Sequence edits to a minibinder against a DUF3509 domain-containing protein

The target is a DUF3509 domain-containing protein.

Target sequence: MERICSLLNEALTPYQTHLGTADPSGNRQLTVHDPLSGITLRRTVSERQLQEQRLLIDLVDGLHRDLQIAEGRLQPCVIAALQHRQQPQGTFA

Starting binder sequence: SNLSLEEQEKAVTAEYEMNRALYDEAEARGEPKDSQLMQLLRSKFLLWRNFRIAVRRQIERERNQ

A model of the two together, with the target as the first chain:
Amino acid sequence: MERICSLLNEALTPYQTHLGTADPSGNRQLTVHDPLSGITLRRTVSERQLQEQRLLIDLVDGLHRDLQIAEGRLQPCVIAALQHRQQPQGTFA
Amino acid sequence: SNLSLEEQEKAVTAEYEMNRALYDEAEARGEPKDSQLMQLLRSKFLLWRNFRIAVRRQIERERNQ
Repeated sequence: MERICSLLNEALTPYQTHLGTADPSGNRQLTVHDPLSGITLRRTVSERQLQEQRLLIDLVDGLHRDLQIAEGRLQPCVIAALQHRQQPQGTFA
Repeated sequence: SNLSLEEQEKAVTAEYEMNRALYDEAEARGEPKDSQLMQLLRSKFLLWRNFRIAVRRQIERERNQ
């Protein structure tokens, strides 16, 4: 478990990533802080999200997207447009 | 369940390769490099590259123990 906290912190550099202690339900507070902008995201994460590859990848991808929105580098409408433009298998109907 | 570092490296490498390809395809279509789309795609593939580096470094640390 502590290894995953170290990996997240290295992967999300230069953001400062902290993973709190488990509550009685096994959930932890994940905090991602940008010291330059002062922006802080907080998420409650489950043990399963930290231990399963698919869930961990989805968590990291979502954190990145939310940070880009919070930093003002990405508008939600651009995300929607990207998803529509990058679906070449013809599933947009 | 059983999350091994080798399986993590493989999954993160696949994410990197997919996101790099999305960036390259958008660049090839002429998407402006300063657009929010290109900035997003670049930041995404760089994120997965950093994650792959972190996982590979942890694998090396464990092999040297």

All structures and all effects of sequence changes are computed predictions, not measurements.

Trial 1 edits the binder from S to A at position 43 and from N to Q at position 50. The predicted effect on binding is strongly negative. Both positions lie on the binder's second helix, where S43 hydrogen bonds to target H64 and N50 rests against target A11. Alanine lacks the bonding hydroxyl and glutamine needs more room, so either may be responsible. The variant cannot be placed reliably on the target, and the starting design remains the current lead.

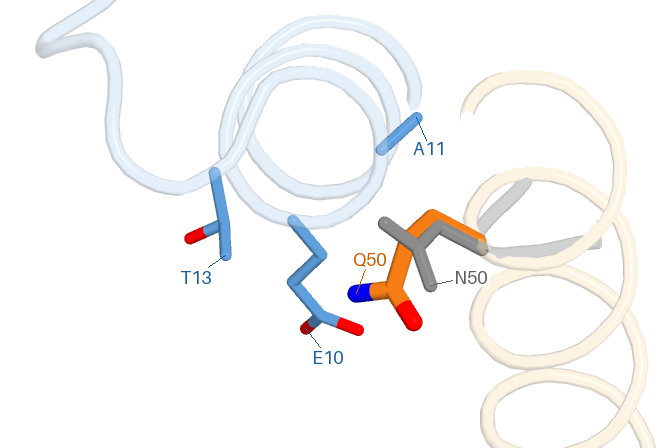
N to Q at position 50, overlaid on the earlier pose, with the old side chain gray, the new one orange and target E10, A11 and T13 blue. Here and below, any dashes link polar atoms that lie close in one sampled model; the text goes by what most predictions agree on, which may be fewer bonds.

Trial 2 changes Q to K at position 39. Versus the current lead, the variant is predicted to bind about equally well. Neither side chain makes a lasting target contact from this second-helix site, so the added charge appears to have no partner. The edit is not kept.

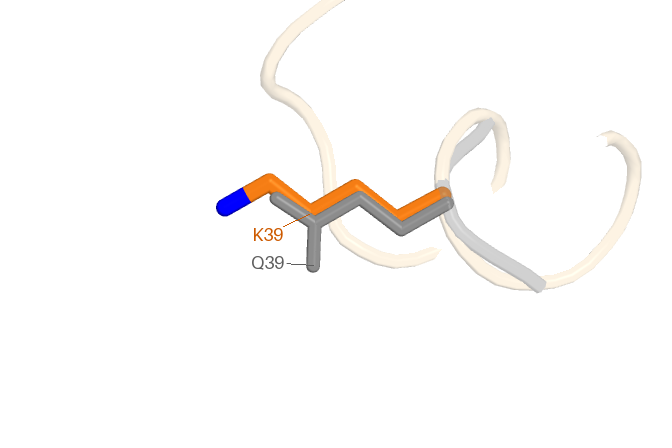
Q to K at position 39, with no target residue near enough to show.

Trial 3 combines E to F at position 31 with N to D at position 50, giving a large loss of predicted affinity. Binder E31, in the connecting loop, has no stable target contact, whereas binder N50 meets target A11. A charge beside that nonpolar residue could be costly, but no dependable complex emerges and the edits are not separated.

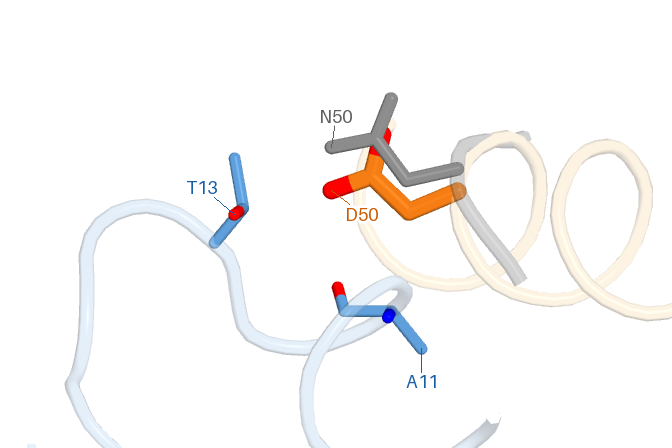
N to D at position 50, overlaid on the earlier pose beside target A11 and T13.

Trial 4 changes Q to I at position 36. Were the binder to take on this edit, the expected result would be a large loss of binding. On the second helix, Q36 lies against target R73 and V78 and hydrogen bonds to the backbone of target Q75. The isoleucine side chain cannot form that bond, which may explain why the variant finds no clear binding position.

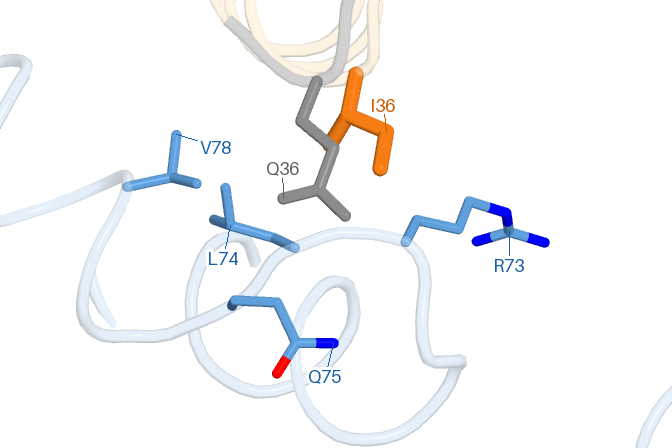
Q to I at position 36, overlaid on the earlier pose near target R73, L74, Q75 and V78.

Trial 5 pairs E to R at position 25 with L to G at position 47. The modelled effect is strongly negative. Binder E25, on the first helix, has no regular partner, while binder L47 nestles against target L12, V60 and H64. Glycine removes that nonpolar bulk and tends to destabilize helices, making it the likelier cause, although the variant's placement is too uncertain to confirm this.

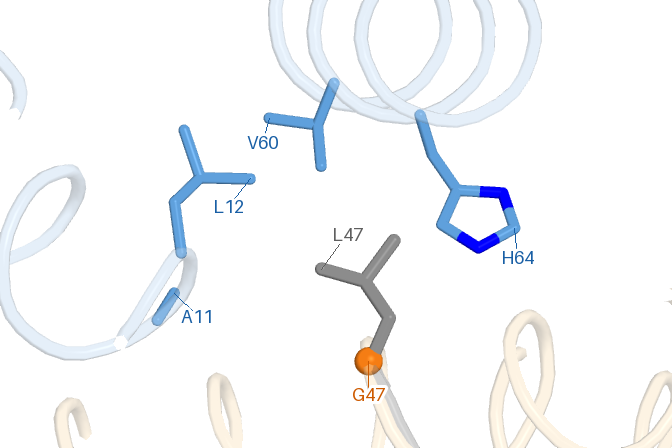
L to G at position 47, overlaid on the earlier pose with target A11, L12, V60 and H64.

Trial 6 changes E to D at position 31 and S to A at position 43. The variant is predicted to bind far worse than the current lead, and its placement is unresolved. The loop edit preserves the charge, while alanine again removes the hydroxyl that bonds to target H64. Together with trial 1, this suggests that the serine matters, though neither trial isolates it.

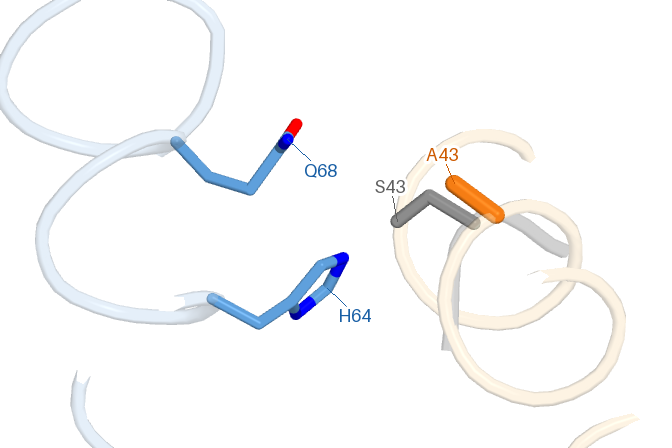
S to A at position 43, overlaid on the earlier pose near target H64 and Q68.

Trial 7 combines L to I at position 37 with L to R at position 40, giving a large gain in predicted affinity. On the second helix, L37 lies against target L82, whereas I37 only grazes that residue and its neighbors. Binder L40 touches target L74; R40 keeps this contact, reaches target L82 and hydrogen bonds to target H64 and Q68. Arginine's long stem and polar tip plausibly suit this mixed surface, but the gain belongs to the pair.

Elsewhere, binder S43 switches its hydrogen bond from target H64 to Q68, binder L22 meets target Q86, and binder N50 eases away from target A11. Both edits are carried forward in the current lead.

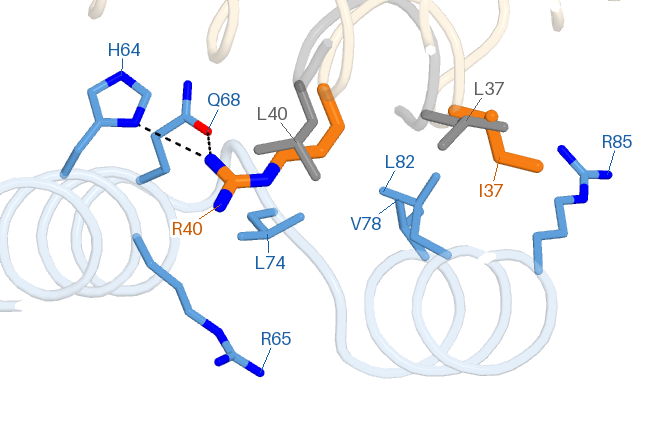
L to R at position 40 and L to I at position 37, among target H64, Q68, L74, V78 and L82.

Trial 8 changes E to W at position 15 and N to V at position 50. Adopting both would be expected to weaken binding greatly. On the first helix, E15 forms a salt bridge with target R54 and touches target I57, while binder N50 now only brushes target A11. Tryptophan forfeits the charge pairing and valine is a poor helix former. Either could matter, and no trustworthy pose distinguishes them.

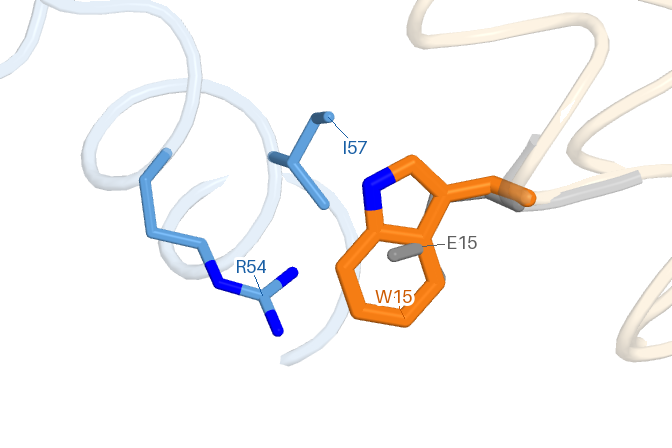
E to W at position 15, overlaid on the earlier pose beside target R54 and I57.

Trial 9 changes W to F at position 48. The predicted effect on binding is positive. From the second helix, W48 covers target I57, V60 and D61, and F48 retains I57 and D61. The smaller ring may let the partners settle together more comfortably, since binder L3 now reaches target I4, and binder E7 and the backbone of S4 engage target Q53. The edit joins the current lead.

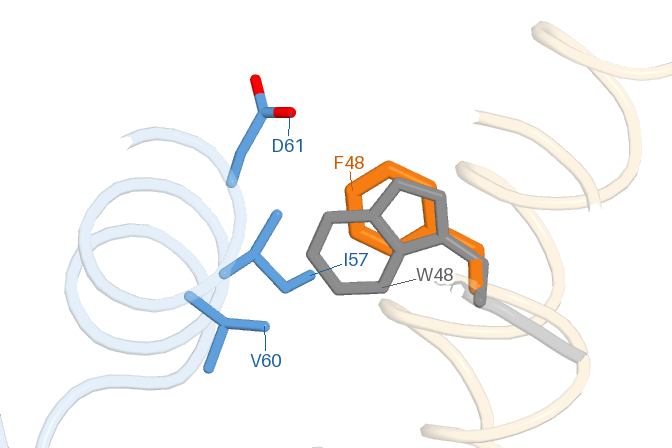
W to F at position 48, with target I57, V60 and D61.

Trial 10 changes Q to S at position 8. Versus the current lead, modelled binding is about the same. On the first helix, Q8 leans on target Q53 and hydrogen bonds to its backbone, whereas the shorter serine scarcely reaches it. That bond therefore seems dispensable, and the edit is not kept.

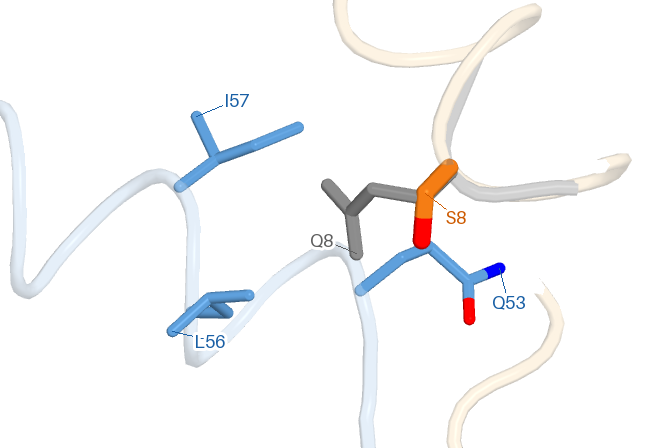
Q to S at position 8, with target Q53, L56 and I57.

Trial 11 combines L to V at position 22 with L to D at position 47, giving a large loss of predicted affinity. Binder L22 touches target Q86 from the first helix, and binder L47 sits against target V60 and H64. Burying a carboxylate beside valine is probably unfavorable, but the complex is too uncertain to exclude a role for position 22.

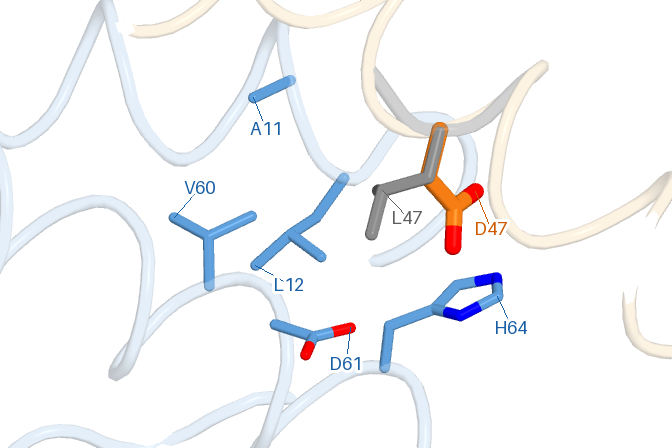
L to D at position 47, overlaid on the earlier pose with target A11, L12, V60, D61 and H64.

Trial 12 changes Q to F at position 8 and R to I at position 40. Were the binder to take on both, the predicted result would be weaker binding. Binder F8 trades the hydrogen bond to target Q53 for added contact with target L56 and I57. Binder I40 still touches target Q68 and L74, but loses arginine's hydrogen bond to Q68 and its reach to target R65 and L82. These losses may outweigh the new packing.

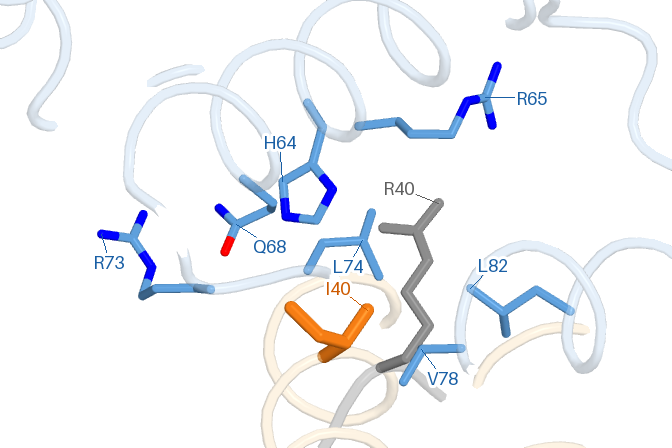
R to I at position 40, among target H64, R65, Q68, L74 and L82.

Trial 13 changes S to D at position 1. The computed effect is roughly neutral. Binder S1 bonds to target R3 through its backbone, while D1 forms a salt bridge with R3, bonds to the backbone of target M1 and touches target I4. Such contacts may be worth little at a flexible chain end, and the current lead stands.

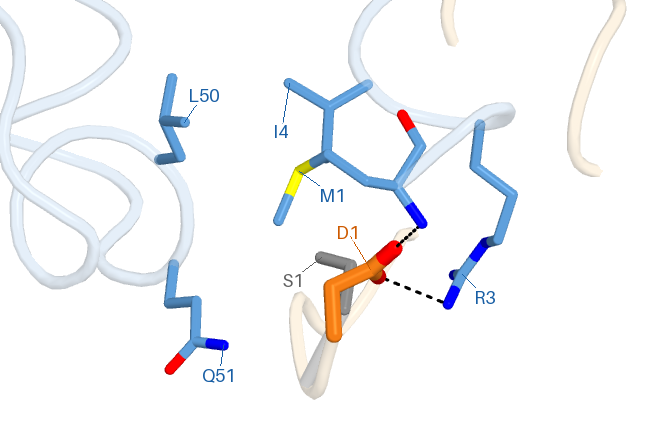
S to D at position 1, near target M1, R3 and I4.

Trial 14 changes Q to L at position 8. The variant is expected to bind about as well as the current lead. Leucine adds nonpolar contact with target L56 and I57 but gives up the hydrogen bond to target Q53, and binder L3, S4 and E7 lose the contacts gained in trial 9. The changes may cancel, and glutamine stays.

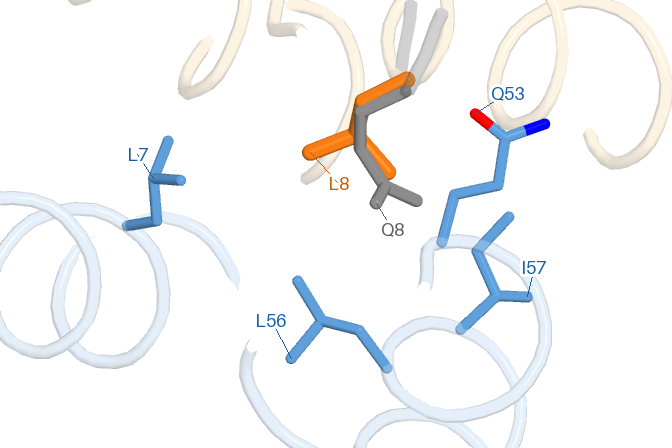
Q to L at position 8, with target L7, Q53, L56 and I57.

Trial 15 combines Q to F at position 8 with R to E at position 40, giving a loss of predicted affinity. Binder F8 again spreads over target Q53, L56 and I57, while binder E40 contacts only target L74. As in trial 12, losing arginine's reach and its bond to target Q68 is a plausible cause, but both variants also carry the phenylalanine.

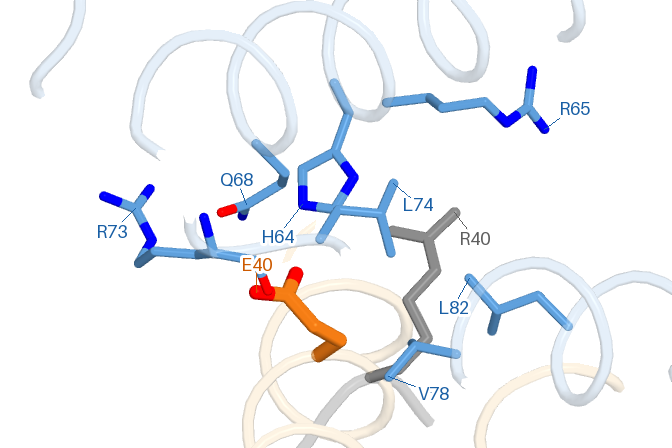
R to E at position 40, among target H64, R65, Q68, L74 and L82.

Trial 16 changes L to Y at position 41 and L to M at position 47. Taking on both would be expected to weaken binding. On the second helix, Y41 keeps leucine's contact with target L82, and M47 keeps target V60 and H64 while adding D61. Binder F51 parts from target L7 and binder S4 from target Q53, but contacts at the edited sites do not explain the decline.

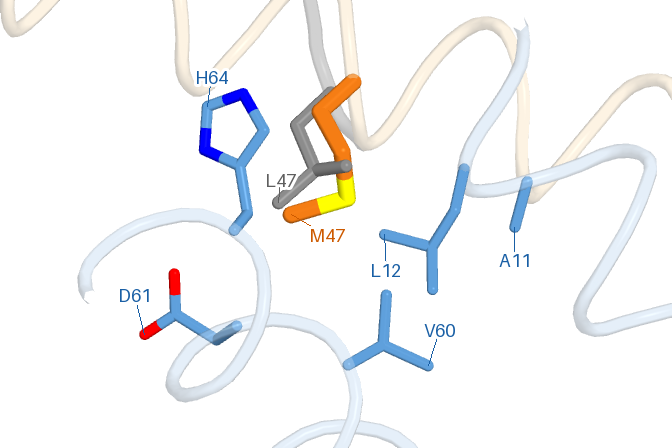
L to M at position 47, near target V60, D61 and H64.

Trial 17 changes E to A at position 31. The predicted effect is about neutral. In the current lead, this loop glutamate forms a salt bridge with target R85, whereas alanine makes no lasting contact. The bridge apparently contributes little, perhaps because water competes for both charges. The edit is not carried forward.

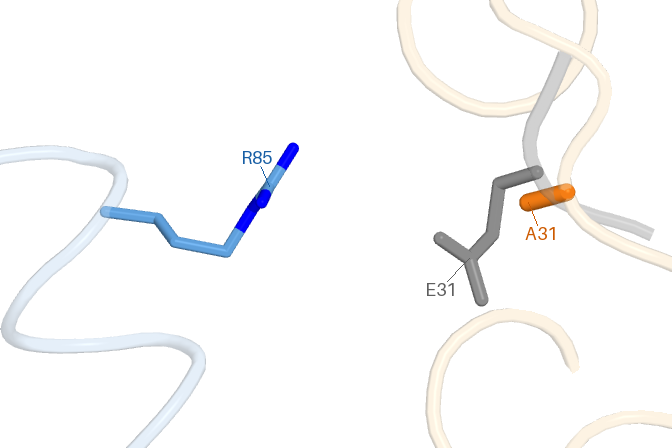
E to A at position 31, with target R85.

Trial 18 changes Q to Y at position 8 and R to D at position 29. Versus the current lead, the variant is predicted to bind far worse. Binder Y8 contacts target I4, Q53 and L56 and bonds to the backbone of target L50 instead of Q53. On the first helix, D29 removes a positive charge close to target R85 but finds no partner. Binder L3, S4 and F51 lose contacts, yet similar losses accompany neutral edits, so the size of the decline is unexplained.

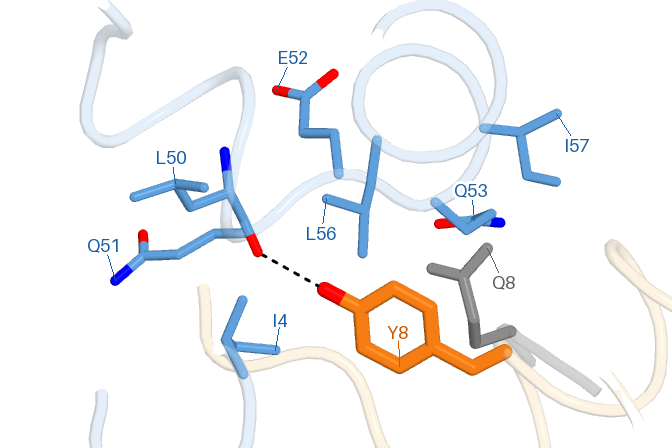
Q to Y at position 8, among target I4, L50, Q53, L56 and I57.

The best design overall comes from trial 9 and carries L to I at position 37, L to R at position 40 and W to F at position 48. Its interface is modelled with confidence, and it is predicted to bind far better than the starting design.

Final binder sequence: SNLSLEEQEKAVTAEYEMNRALYDEAEARGEPKDSQIMQRLRSKFLLFRNFRIAVRRQIERERNQ

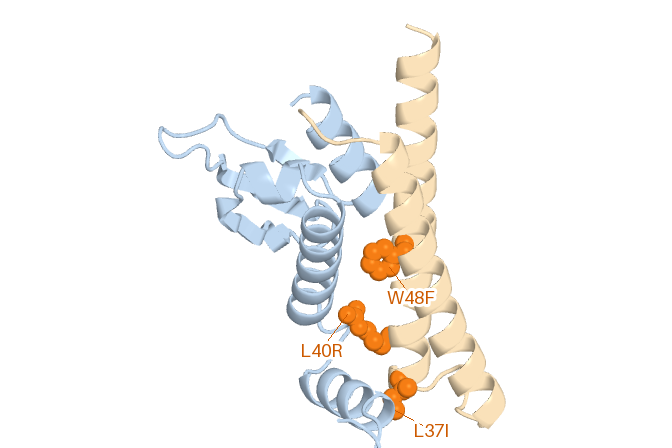
The final complex, with the target pale blue, the binder pale orange and side chains that differ from the start as orange spheres.

The predictions favor a binder whose second helix lays nonpolar L47, F48 and F51 across the target surface around I57 and V60, with phenylalanine preferred to tryptophan at position 48. They also favor the long, hydrogen-bonding R40, introduced with I37, facing target Q68, L74 and L82. Glutamine is strongly preferred to isoleucine at binder position 36 in the starting design. Paired edits suggest keeping the hydroxyl of binder S43 near target H64 and Q68, and the negative charge of binder E15 beside target R54.

On the same paired evidence, the changes to avoid are glycine or aspartate at binder position 47, isoleucine or glutamate at 40, and glutamine, aspartate or valine at 50, along with the binder combinations Y8 with D29 and Y41 with M47. The single edits at positions 1, 8, 31 and 39 leave predicted binding about level, so additional contacts at the margins do not by themselves make a better design.